# A nanobody against a Flavobacteriales Smr domain

The target is an Smr domain-containing protein from Flavobacteriales, and the sequence here may be just one domain of it.

Target sequence: MKNKIDLHGLSHENALIQVEEFLLMNSFRNDLELELITGNSPKLQEKIINRILNKHNYTYYIPEYNRGMMYITDSKIY

Starting nanobody (VHH, 112 residues): EVQLVESGGGLVQAGGSLRLSCVASGITISNNIMAWYRQPPGNERDWVATIYEERTFYADSVKGRFTVSRDNAKNTLYLQMNSLEPEDTATYYCWDRNNRIWGQGTLVTVSS

Computed backbone of the complex, before any changes:
Amino acid sequence: MKNKIDLHGLSHENALIQVEEFLLMNSFRNDLELELITGNSPKLQEKIINRILNKHNYTYYIPEYNRGMMYITDSKIY
Amino acid sequence: EVQLVESGGGLVQAGGSLRLSCVASGITISNNIMAWYRQPPGNERDWVATIYEERTFYADSVKGRFTVSRDNAKNTLYLQMNSLEPEDTATYYCWDRNNRIWGQGTLVTVSS
């Protein structure tokens, strides 16, 4: 199941809160895919990775064709 | 040995209350993402509630009736279930996302 959050115009702090709360609420999904629209902001992307994704053991990538996006997936539950 | 052990399930009439416990051993759960799931008979496991630090999250179907909490000194996760309905009948499982382990479950049966 695919989900999308648009982070344009949010402060970095509010963006981080939204992303982490979404992931915590959806931690039950084996097939979670979350698309973030971050804008071309390497600083915001780094904060998301270091403070949320690594902390909670999520996988991510930023597509070469659109650096303003991040895709987040969860490891299998088993 | 690492395990989560649920208890507190049983038979209760609609409108009643139960408190489930999940005792962790071999791991410390105080800083982990912990959750309750339930599996109704013949169905898949459904998410019920999640707790991380002091933040709690609930499925819409239980919001306002169920409360998840944690006692770090006892290494125990709780689920307070109020205003129980027959639809809440299920085996309830404790889950530790950080270690990716499940408990064995405790059966809750709500009669009309």

The site on the target spans a helix (E20, E21, L24, M25), the loop after it (F28, R29), another loop (K55 to Y58), strand residue D74 and the tail (I77, Y78). Numbering is sequential along each chain, not an antibody scheme.

All structures and effects on binding are presumably reasonable guesses from a prediction model, and none is measured. Each mutant is built on, and compared with, the best design so far, called the template.

## CDR3 and CDR2 around target D74 and the helix

The first mutant combines Y52I and R97T. Binder Y52 rests on target L24 and H56 and hydrogen-bonds to K55, while binder R97 bonds to the target's H56 backbone, lies against its Y58 and pairs with D74. Predicted affinity falls sharply, and no reliable pose emerges. Shorter side chains probably cannot reach these partners, though either mutation could be responsible.

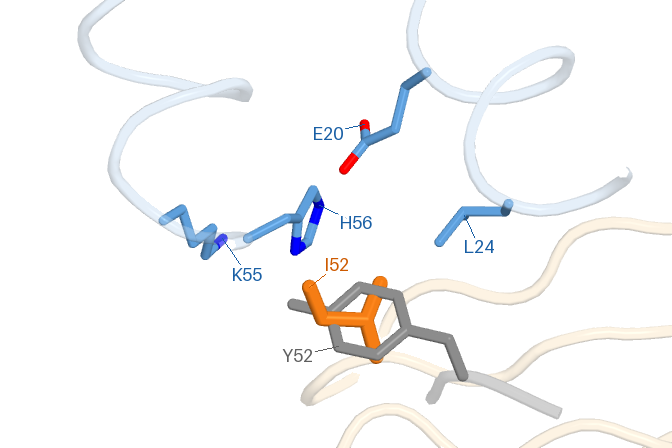
Y52I near target E20, L24, K55 and H56, with the old side chain gray, the new one orange and target residues blue. In every panel, a dashed line is a polar contact in that particular model; the text counts only contacts that most of the models share.

R100F replaces a binder arginine that forms a salt bridge with target D74 and a hydrogen bond to the S75 backbone. Predicted affinity is essentially unchanged, so the template stays. The phenylalanine leans on target K76 instead, which suggests that this salt bridge is replaceable.

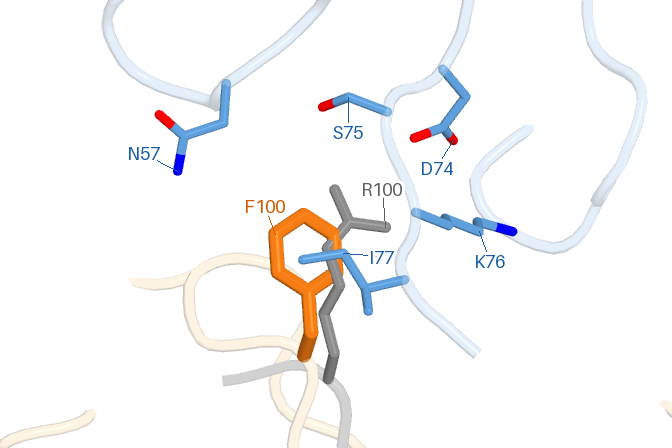
R100F with target N57 and D74 to I77.

R97L with R100L removes both of the binder arginines that pair with target D74. The calculation strongly disfavors this and cannot place the nanobody with confidence. Since position 100 can lose its charge, suspicion falls on position 97, or on leaving D74 without a partner.

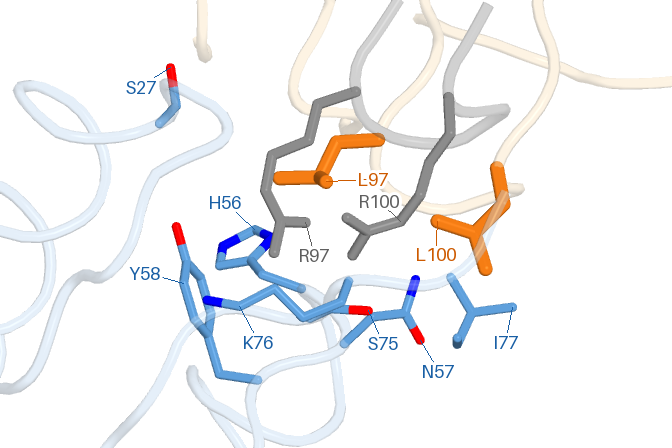
R97L and R100L near target H56, Y58, K76 and I77.

R55S with R100Q changes the binder arginines paired with target E20 and D74, respectively. This is expected to hurt, and the pose becomes uncertain. Neutral polar residues may surrender the salt bridges without offering much packing in return.

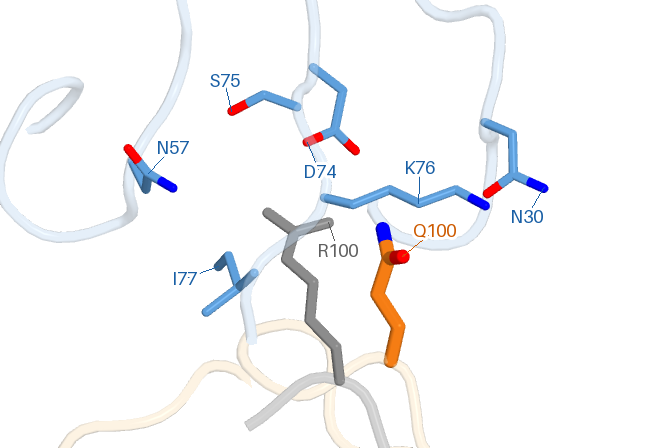
R100Q near target N57, D74, S75 and K76.

R97F with R100N again replaces the arginines facing target D74, including the one against target Y58. Predicted affinity falls, with no dependable pose. A ring might suit the neighboring tyrosine, but it cannot supply arginine's charge or side-chain hydrogen bond.

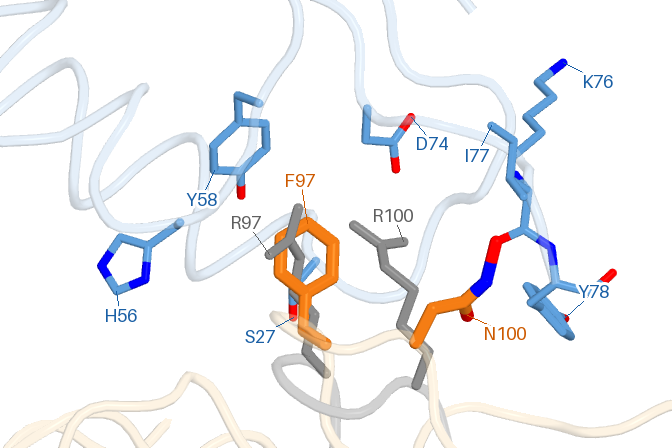
R97F and R100N near target H56, Y58, D74 and K76.

## CDR1 and CDR2 over target L24

Y52A with F57S strips two binder rings, Y52 from target L24, H56 and K55, and F57 from target L24 and M25. The calculation disfavors the pair and settles on no clear arrangement. Such small side chains probably leave the hydrophobic face of the helix poorly covered.

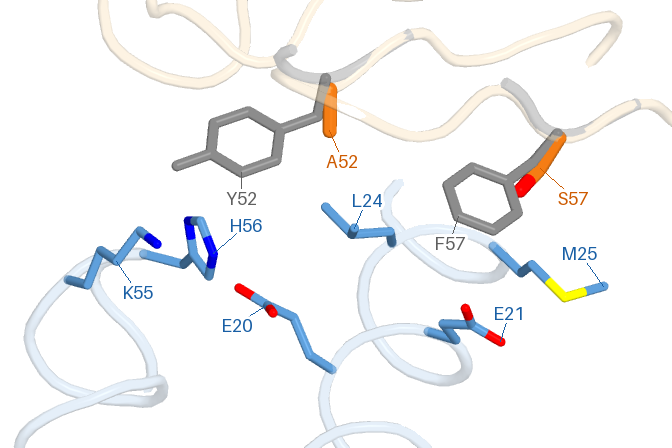
Y52A and F57S, laid onto the template's pose, near target L24, M25, K55 and H56.

I33K alters a CDR1 residue that sits against target L24 and H56. It is expected to reduce affinity greatly. No trustworthy pose remains, plausibly because lysine brings a charge into a spot suited to a compact hydrophobic group.

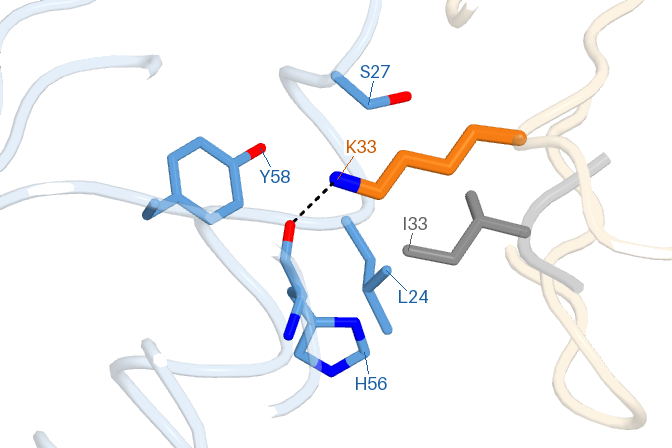
I33K with target L24, S27, H56 and Y58.

F57L with R100L changes the binder ring on target L24 and M25 and the arginine bonded to D74 and S75. Predicted affinity rises, and this mutant becomes the template. Binder L57 touches target E21 and L24, and L100 touches K76 and I77. Binder T50 and W95 gain hydrogen bonds to the target backbone at L24 and S27, while W47 loses F28. The leucines may let the surfaces seat better, but their contributions cannot be separated here.

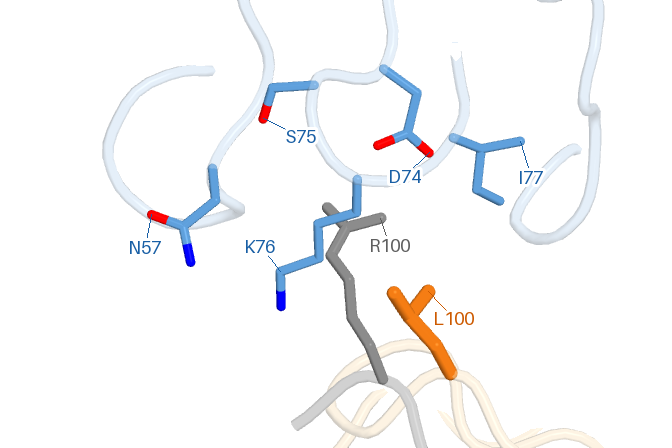
R100L with target N57 and D74 to I77.

## The helix face and the target's K55 loop

R55W comes with N98D. Binder R55 pairs with target E20 and E21 in this template, and N98 has no consistent contact. The calculation favors the pair, and both mutations are carried forward.

The pose shifts. Binder W55 lies on target E21 and L24, while D98 nestles against K55 and H56, hydrogen-bonding to H56 and, through backbone, to N57. Binder N31 and Y52 gain bonds to target K55 and E20, and W47 takes over F28 from Y37. A broad ring on the helix and an acid beside a lysine both make chemical sense, and either could drive the gain.

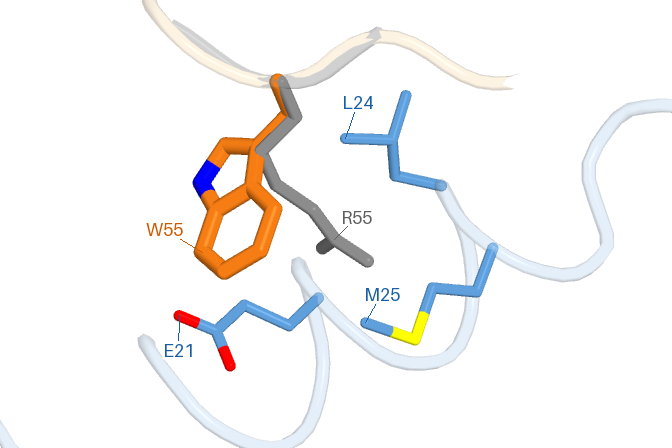
R55W near target E21, L24 and M25, with the old binder laid onto the new pose.

L57F restores the original ring at a binder position now touching target L24 and M25. Predicted affinity drops steeply. Phenylalanine reaches the same residues, so its own contacts do not explain the result. Elsewhere, binder T50 gains a bond to target S27, but backbone bonds from binder N31 to target K55 and from R97 to N57 disappear. The bulkier ring may nudge the whole nanobody out of position.

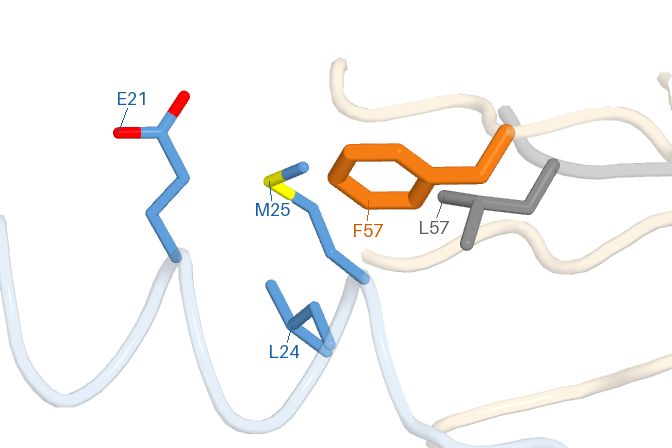
L57F with target E21, L24 and M25.

W55L with R97L replaces the binder tryptophan on target E21 and L24 and the arginine engaging target H56, N57, Y58 and D74. This is expected to hurt badly, and the docking is unresolved. It fits the earlier losses with uncharged residues at 97, although the smaller side chain at 55 may contribute.

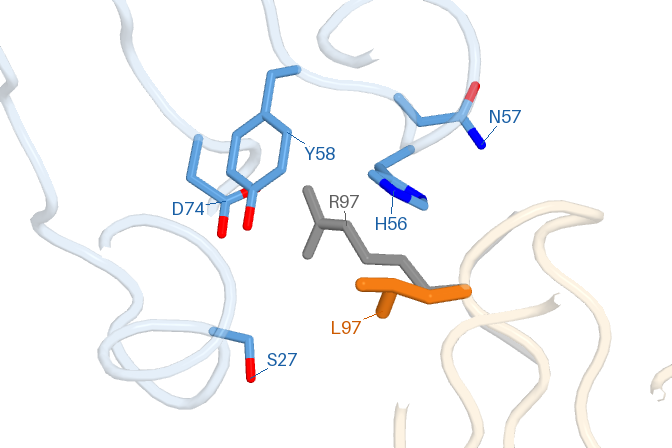
R97L, laid onto the template's pose, near target H56, N57, Y58 and D74.

L57F with D98Q changes the binder leucine on target L24 and M25 and the aspartate against K55, H56 and N57. The calculation strongly disfavors it. F57 keeps the helix contacts, while Q98 retains only the backbone bond to target N57. Glutamine seems a poorer fit, but L57F alone already brings a large predicted loss.

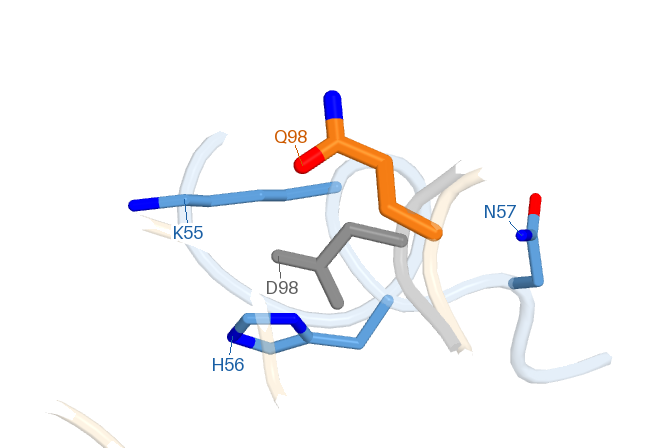
D98Q with target K55, H56 and N57.

W55R with L100R returns arginine to two binder positions, one touching target E21 and L24 and the other now touching N57 and Y78. Predicted affinity falls. The pose shifts and the salt bridges to target E20, E21 and D74 return, but binder N31 and Y52 lose their bonds to K55 and E20. Exposed salt bridges compete with water, which may be why they fail to make up for the lost packing.

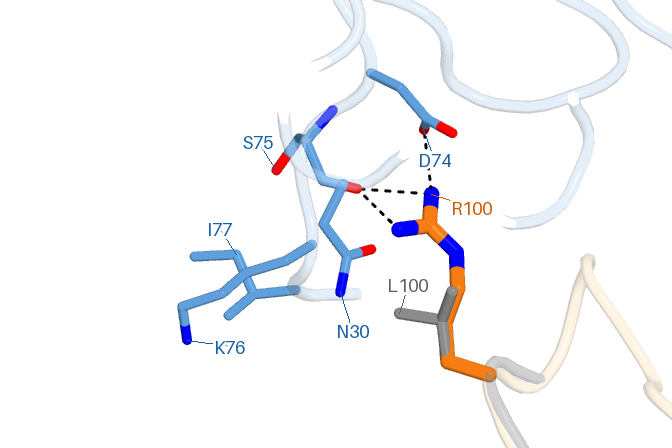
L100R near target D74 to I77, with the old binder laid onto the new pose.

## Around target F28, R29 and the tail

R97K swaps the binder arginine engaging target H56, N57, Y58 and D74 for another cation. It is expected to enhance affinity and joins the template. Lysine keeps the D74 salt bridge, bonds to H56 and N57 and contact with target Y58, and it also reaches F28. Binder I33 and T50 now meet F28 too, and W47 meets R29, though L100 loses Y78. The slimmer side chain may let this loop settle closer.

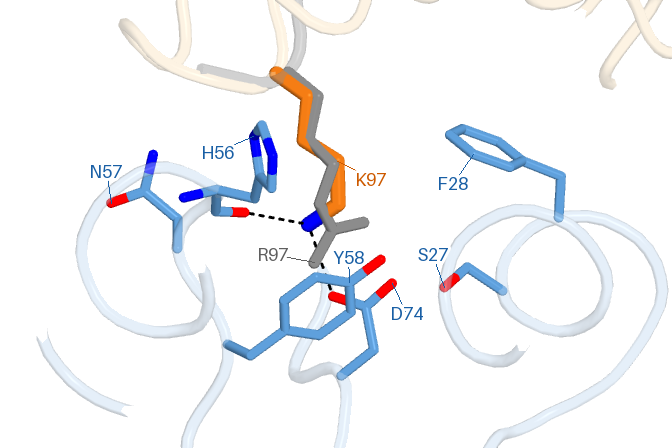
R97K with target F28, H56, N57, Y58 and D74.

A59Q with L100Y enlarges binder A59, which only grazes target R29, and L100, which rests on N57 and I77. Predicted affinity falls a long way. Q59 finds no lasting partner, while Y100 touches target N57 and bonds to the I77 backbone. Binder I33 and T50 lose F28, and W47 loses R29. Added bulk may unseat that loop, but neither mutation is isolated, and a ring at 100 was tolerated in the starting design.

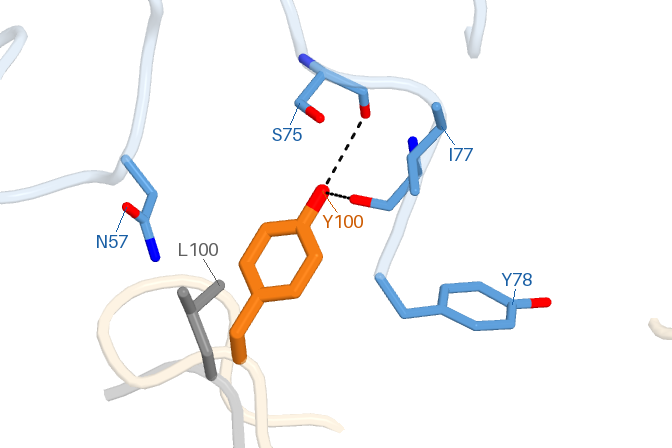
L100Y with target N57, S75, I77 and Y78.

Y58M changes the binder's own Y58, which makes a backbone hydrogen bond with target R29. The calculation disfavors it. Methionine holds no steady contact, and the same I33, T50 and W47 contacts with target F28 and R29 vanish. Because the original bond involves backbone, the ring may act indirectly by supporting CDR2's shape.

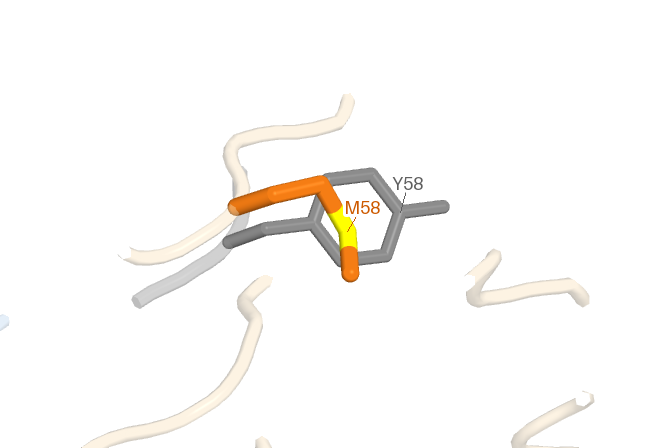
Y58M, with no target residue close enough to be drawn.

## What this target wants

The best design overall carries R55W, F57L, R97K, N98D and R100L. Its predicted affinity is far above that of the start, and its interface is modelled with confidence.

Final sequence: EVQLVESGGGLVQAGGSLRLSCVASGITISNNIMAWYRQPPGNERDWVATIYEEWTLYADSVKGRFTVSRDNAKNTLYLQMNSLEPEDTATYYCWDKDNLIWGQGTLVTVSS

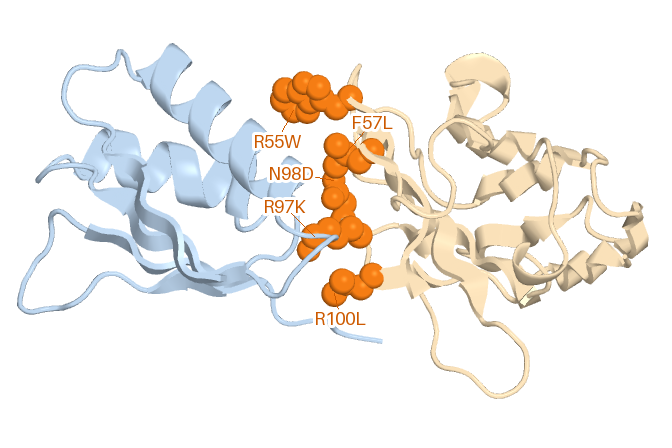
The final complex, with the target pale blue, the binder pale orange and side chains that differ from the start as orange spheres.

The predictions favor a hydrophobic cover for target L24, M25 and F28, built from binder I33, W47, Y52, W55 and L57. Single mutations support isoleucine over lysine at 33, leucine over phenylalanine at 57, and tyrosine over methionine at 58, beside target R29.

In CDR3, they favor a cation at 97 facing target D74, with lysine ahead of arginine. Binder D98 pairs with target K55 and bonds to H56 in the final model, and L100 rests on N57 and I77. Like Y52 and W55, these two have their support only from combined mutations.

The calculation argues against a charge at 33, extra bulk at 57 and, less directly, an uncharged residue at 97 or a small one at 52. It also favors packing at binder 55 and 100, taken together, over arginines matched to the target's nearby acids.